# Tuning a helical minibinder against a DUF3800 protein

The starting design is a 65-residue minibinder that lays two helices against its target, a DUF3800 domain-containing protein from Micrococcales, or possibly one domain of it. All structures and binding effects here are model predictions, not experimental findings.

Target: MATMLLFYIDESGHHRMAPDPHDATRLAADTTDWFVLSAVGIRDVERRALAEELDRIKREHLGARPDRPWNETELKGRRLAITRRRLEGARADAEADYAAIRDAEAIDAVEAEIVGVFARFQPTVFTVAVDKRRLFAERPGEPALGWAYAFLYRRIALELERDHPGEGGILVADQQTEHEKAFRDHELTRIRDELARNGRLRADYRLLLDRPLWIDSSLSTWDREIIQLADLVAFTTHEGVDRGFASDGARGLWPSIRACLDRDEHGSPDGEGLVIFPKPAEWPATA

Starting binder: MSETFKNALEIFFEAVKQKAERYKKKIKDSSDSPEEIKKVIEAAIEDVEDFFEQFKRFFERIQKR

Predicted structure:
Amino acid sequence: MATMLLFYIDESGHHRMAPDPHDATRLAADTTDWFVLSAVGIRDVERRALAEELDRIKREHLGARPDRPWNETELKGRRLAITRRRLEGARADAEADYAAIRDAEAIDAVEAEIVGVFARFQPTVFTVAVDKRRLFAERPGEPALGWAYAFLYRRIALELERDHPGEGGILVADQQTEHEKAFRDHELTRIRDELARNGRLRADYRLLLDRPLWIDSSLSTWDREIIQLADLVAFTTHEGVDRGFASDGARGLWPSIRACLDRDEHGSPDGEGLVIFPKPAEWPATA
Amino acid sequence: MSETFKNALEIFFEAVKQKAERYKKKIKDSSDSPEEIKKVIEAAIEDVEDFFEQFKRFFERIQKR
């Protein structure tokens, strides 16, 4: 049975690459060190079941109800991390944490449910981490956002052709004005051309929708639910590259995410499902 | 038609429904300002035209395989 592949996109950190106002050779201190853009790929026929499972987890563990604002119990990696810190005795931002989670066993249960989602649906995961300080220093003027999307599109196109020959693919993302701009200014085309000159494999984008399908998460859709899984991937990757993949922010979900990363013929996700740009001299320990 | 083409059409029509709801909400949320309403309408037209062209090219490529 022919299907359509859907790649749900979310980010962690901010793509801003502005110089420090007091030292033009340094990246501004008021932005994050990393920008992570991640994709969770599934078949279109799995869309409803995955969205309903994520909604069930929120109803059963986070207090989600149809008569309350959707964003009140939205699944976010940052909110899980803040909640865990509160339960471990740290002072927490009460507006960011999940009030319905009252003990450590409850947060572990939510993480176990999410681990079960990865195990059941086995999405194909791509995550692109941009080291903004290295990018700024090594390639001044280059956009973190444009490079992140270019790598993501390239990795997805290569996987689509390899694993899903003749099938179409659509990237789905929450609408953001700055992300849309990255596709208007020919900058993505320039970066894509550079990647094509330097890459060993030619990516074929013909069966991918030219730009992401931009959705409005203020509307009730299955797509907004599934983007939450992409947020968990992006946040976990961000914590992993920033603080280590064994850190408290990464260790709960990273093994499940790593198991779903796209991989080369030798089983390595490095430069495949996990892209770090600029390319590191040594890949971080991710086990 | 192929099952992939049917799935693409379903996604297309669902996205059109989402865009319609988004612009309906923006119009409702606009103040009494005719200038703000005009900007929403102009943005909606441009967005919808671009969306149709994007999916038209995508459908054409899927059909050629």

The binder's Ile11, Phe51, Phe55 and Phe58 cover a hydrophobic patch that includes target Met4, Ile170, Leu209 and Leu213. Around it, binder Glu14 pairs with target Arg47, Asp50 with Arg211, and both Arg57 and Arg61 with Asp210.

Each round mutates the template, the best design so far, and is compared with it. Mutations always refer to the binder.

## Round 1: Arg57Phe

Q: What does Arg57Phe do in helix 2?

A: Predicted binding is about the same, so the template stays. Arg57 forms a salt bridge with target Asp210 but also sits near the like-charged Arg211. Phenylalanine makes no lasting contact, so losing an attraction and a repulsion together may even out.

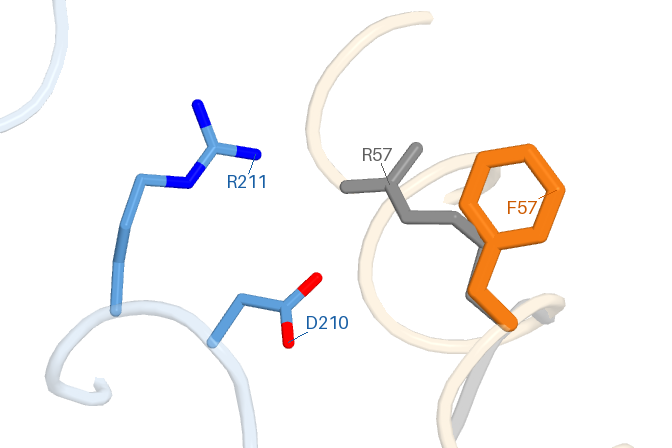
Arg57Phe beside target Asp210 and Arg211, with the old side chain gray, the new one orange and target residues blue. The close-ups each come from a single predicted structure, whose polar contacts are dashed; the text counts only contacts that most of the models share.

## Round 2: Phe58Met/Ile62Val

Q: How does Phe58Met/Ile62Val fare, late in helix 2?

A: It scores below the template and is dropped. Met58 keeps most of the ring's hydrophobic partners but loses target Gly168. Val62 meets target Ala2, Gly166 and Glu167, where isoleucine only grazed Leu207. The binder shifts, losing hydrogen bonds from its Thr4 and Asn7 while gaining others. Flexible methionine may fill the site less well, though either mutation could be responsible.

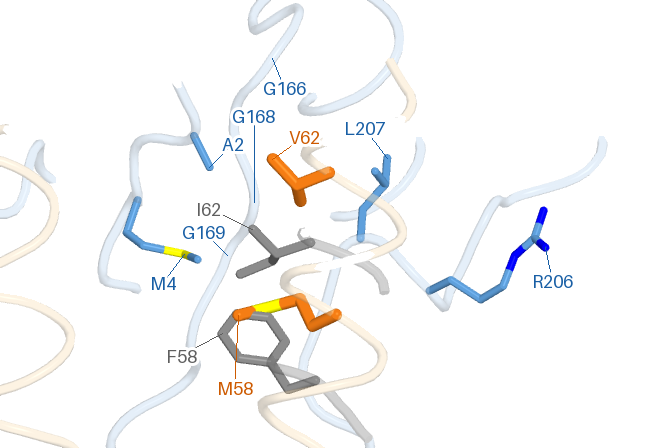
Phe58Met/Ile62Val with target residues including Met4, Gly168 and Leu207.

## Round 3: Thr4Val

Q: What follows from Thr4Val, early in helix 1?

A: The modelled interface improves, and this becomes the template. Threonine hydrogen-bonds to the backbone of target Thr3, whereas the similarly shaped valine rests against that residue. Binder Asn7 now bonds to target Arg47 and the Asp44 backbone, while Glu14 loses its salt bridge. Nonpolar contact seems to suit position 4, though the rearrangement may contribute.

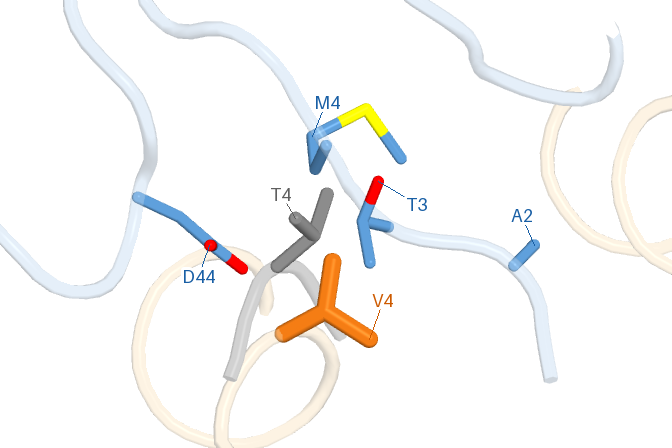
Thr4Val near target Ala2, Thr3, Met4 and Asp44, with the old binder overlaid on the new pose.

## Round 4: Gln18Leu/Arg61Asn

Q: What about Gln18Leu/Arg61Asn, one mutation per helix?

A: The score hardly moves, and neither is kept. In this template Gln18 touches target Gln175, Ile215 and Asp216, and leucine adds Trp214. The shorter Asn61 gives up arginine's hydrogen bond to the backbone of target Arg206. A gain may offset a loss, or both may matter little.

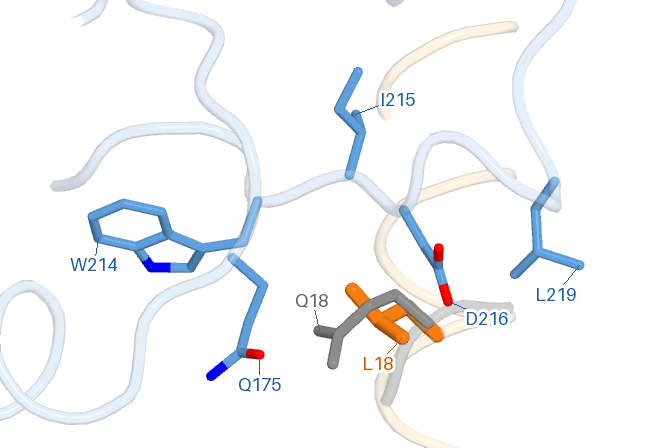
Gln18Leu near target Gln175, Trp214, Ile215 and Asp216.

## Round 5: Glu3Val/Asn7Glu

Q: Does Glu3Val/Asn7Glu in helix 1 make a difference?

A: Affinity is expected to stay similar, so the template stands. Position 3 is clear of the target with either residue. Glu7 trades asparagine's hydrogen bonds for salt bridges with target Arg47 and Arg48. It also lies against the acidic Asp44, which may cancel the benefit.

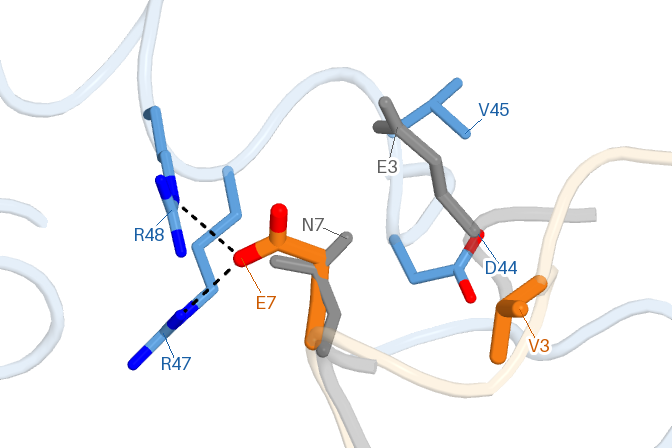
Glu3Val/Asn7Glu with target Asp44, Arg47 and Arg48.

## Round 6: Phe58Gln/Ile62Leu

Q: How does helix 2 take Phe58Gln/Ile62Leu?

A: The result is a far poorer predicted binder and is discarded. In the template, Phe58 nestles among target Met4, Ile170, Leu208 and Leu209, and Ile62 touches Glu167 and Gly168. The variant cannot be placed reliably, so its contacts are unknown. A polar amide in a hydrophobic site is the likelier culprit, although this pair does not isolate it.

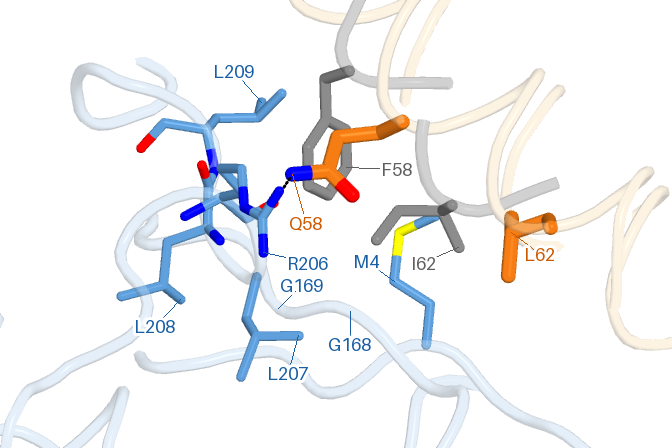
Phe58Gln/Ile62Leu with target residues including Met4, Leu208 and Leu209.

## Round 7: Lys17Arg

Q: What happens with Lys17Arg in helix 1?

A: Predicted binding is weaker, and lysine stays. Lys17 leans on target Leu219, while arginine hydrogen-bonds to its backbone. Binder Gln18 changes partners, and Ala15 loses target Leu213. The new bond may draw the helix away from the hydrophobic patch.

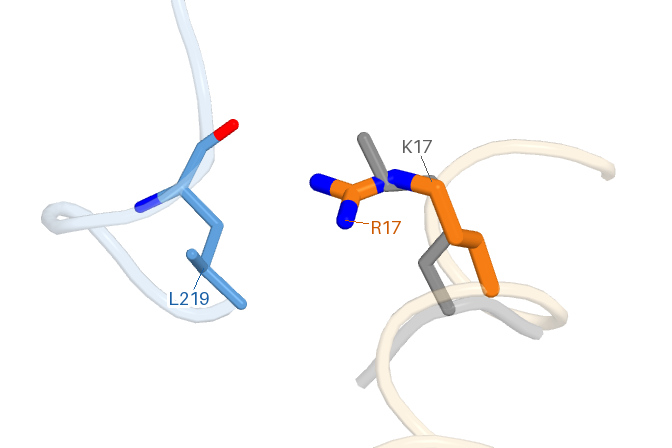
Lys17Arg beside target Leu219.

## Round 8: Ala15Tyr/Arg22His

Q: Where does Ala15Tyr/Arg22His, both in helix 1, land?

A: It scores above the template and replaces it. Ala15 reaches only target Leu213, whereas tyrosine also covers Ile215 and hydrogen-bonds to Asp223, using both its ring and its hydroxyl. His22 exchanges arginine's salt bridge with target Glu180 for a hydrogen bond to Asp216. The binder shifts, restoring its Glu14 bridge to Arg47 and its Ile11 contact with Ile170. The two mutations share the credit.

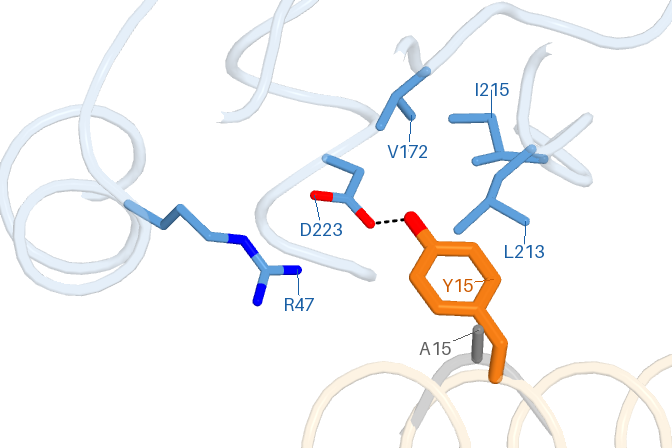
Ala15Tyr near target Leu213, Ile215 and Asp223, with the old binder overlaid on the new pose.

## Round 9: Phe55Tyr

Q: What comes of Phe55Tyr in helix 2?

A: It is expected to reduce affinity and is set aside. Phe55 lies on target Leu209 and Leu213. Tyrosine keeps Leu209 but swaps Leu213 for Ile170. Its hydroxyl finds no hydrogen-bond partner on the target, probably a liability in such nonpolar surroundings.

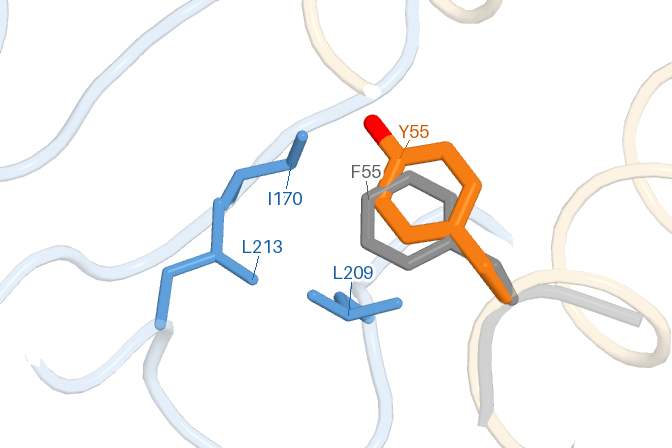
Phe55Tyr among target Ile170, Leu209 and Leu213.

## Round 10: Asn7Ser/Ile62Leu

Q: And Asn7Ser/Ile62Leu, near opposite ends of the chain?

A: Predicted binding is stronger, and both are carried forward. Asn7 had been bonding to the backbone of target Ala2, while serine bonds to Asp44. Binder Val4 gains target Ala2 and Thr3, and Ile11 gains Leu6. Leu62, like isoleucine, only brushes the target. The smaller serine may let helix 1 settle closer, but its effect is not separated from leucine's.

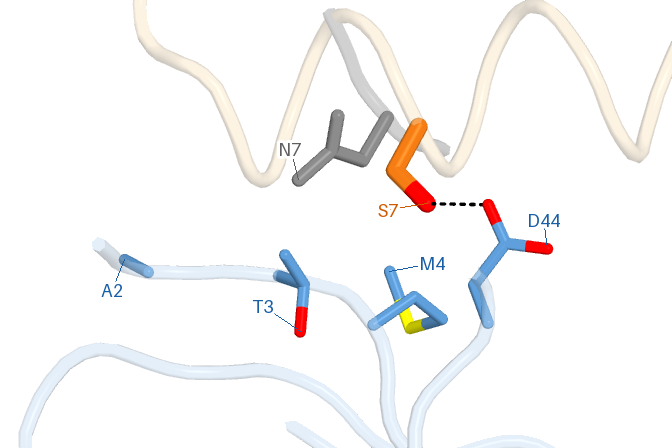
Asn7Ser near target Ala2, Thr3, Met4 and Asp44.

## Round 11: Gln18Leu/Glu42Ala

Q: How does Gln18Leu/Glu42Ala, one in each helix, compare?

A: It is an equivalent predicted binder, and the template remains. Either residue at 18 touches target Thr221, and neither at 42 engages the target. Binder Ile11 and Arg65 lose contacts with Leu6 and Gly166 at no evident cost.

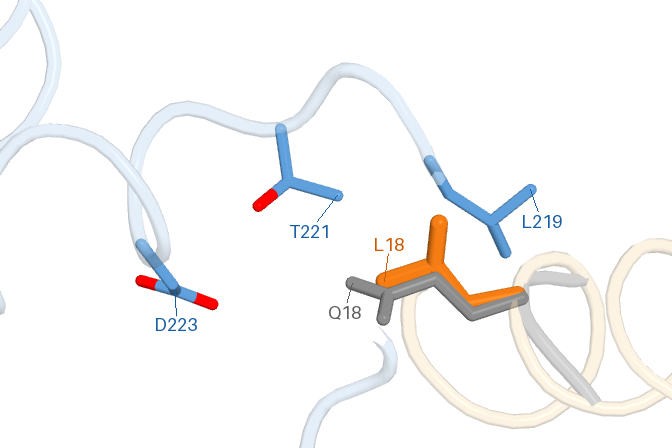
Gln18Leu near target Leu219, Thr221 and Asp223.

## Round 12: Glu3Gln/Asp50Glu

Q: What is the effect of Glu3Gln/Asp50Glu?

A: The score is essentially level, so neither is adopted. In helix 1, Gln3 touches target Met1 as glutamate does. In helix 2, Asp50 bridges target Arg184 and Arg211, while the longer glutamate keeps only Arg211. That pairing may be enough.

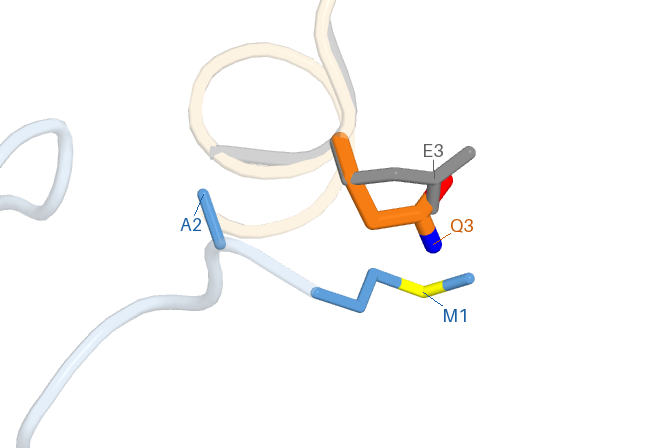
Glu3Gln beside target Met1 and Ala2.

## Round 13: Ala43Glu/Glu49Lys

Q: What does Ala43Glu/Glu49Lys bring to helix 2?

A: Predicted binding barely changes, and the template holds. Neither position engages the target before or after, which probably explains why the altered charges go unnoticed.

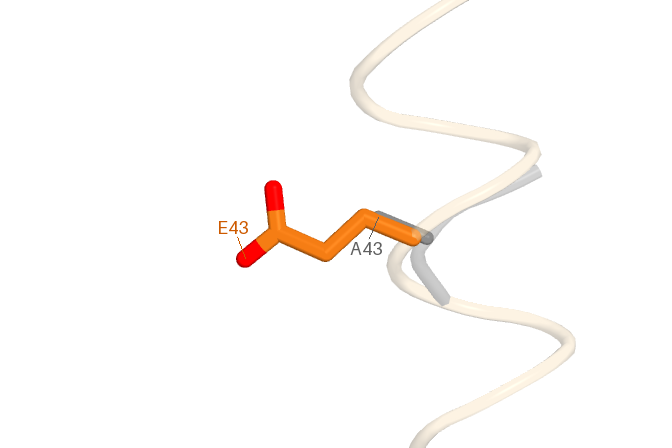
Ala43Glu, with no target residue close enough to draw.

## Round 14: Asp50Pro

Q: How does Asp50Pro, midway along helix 2, turn out?

A: The modelled interface deteriorates sharply, so aspartate stays. The salt bridges to target Arg184 and Arg211 vanish, and proline only skims Arg211. Binder Val4 and Ile11 also lose contacts. Proline lacks the backbone NH that a helix relies on, so distortion may compound the lost charge.

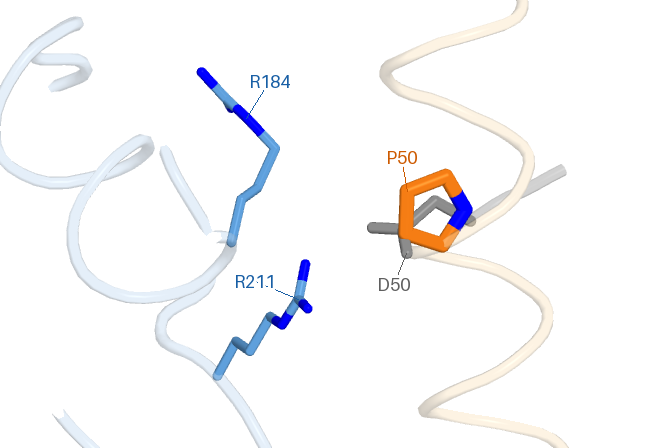
Asp50Pro facing target Arg184 and Arg211.

## Round 15: Glu14Ala/Phe51Leu

Q: What does Glu14Ala/Phe51Leu do across the two helices?

A: It scores far below the template and is not kept. Alanine loses the salt bridge to target Arg47, and Leu51 scarcely reaches Leu213, where phenylalanine rested. The binder shifts: its Glu10 takes over Arg47, but Glu3 and Val4 lose contacts. Either trimmed side chain, or both, could account for the drop.

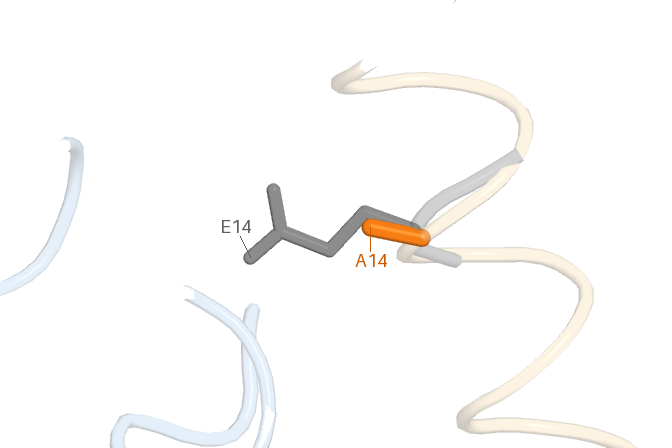
Glu14Ala, with the old binder overlaid on the new pose and no target residue close enough to draw.

## Round 16: Glu3Gln

Q: What does Glu3Gln do alone in helix 1?

A: Expected affinity is about unchanged, and the template stays. Glutamine keeps target Met1 and adds Ala2, while binder Arg65 loses Gly166. The charge at position 3 seems unimportant.

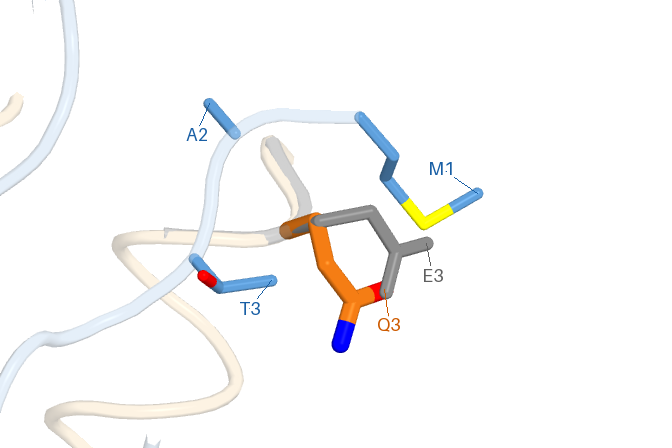
Glu3Gln near target Met1, Ala2 and Thr3.

## What this target wants

The best design comes from round 10 and carries Thr4Val/Asn7Ser/Ala15Tyr/Arg22His/Ile62Leu. It is a far better predicted binder than the start, with a confidently modelled interface.

Final binder: MSEVFKSALEIFFEYVKQKAEHYKKKIKDSSDSPEEIKKVIEAAIEDVEDFFEQFKRFFERLQKR

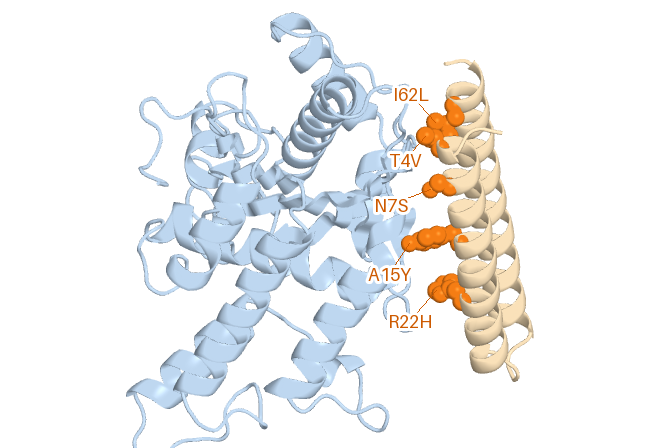
The final complex, with the target pale blue, the binder pale orange and side chains that differ from the start as orange spheres.

The predictions favor a hydrophobic centre, with binder Ile11 and phenylalanines at 51, 55 and 58 covering target Met4, Ile170, Leu209 and Leu213. Along helix 1 they favor nonpolar valine at 4, small polar serine at 7 (tested with Leu62), and Tyr15 together with His22, which hydrogen-bond to target Asp223 and Asp216.

At the rim, they favor an acid at binder position 50 facing target Arg211, and Glu14 facing Arg47 is worth retaining, though it was never changed alone. Binder positions 3, 18, 42, 43, 49 and 57 appear tolerant.

The models argue against proline at 50, tyrosine at 55, arginine at 17 and, on evidence from paired mutations, smaller or polar replacements for the central phenylalanines. An extra salt bridge or hydrogen bond does not by itself ensure stronger predicted binding.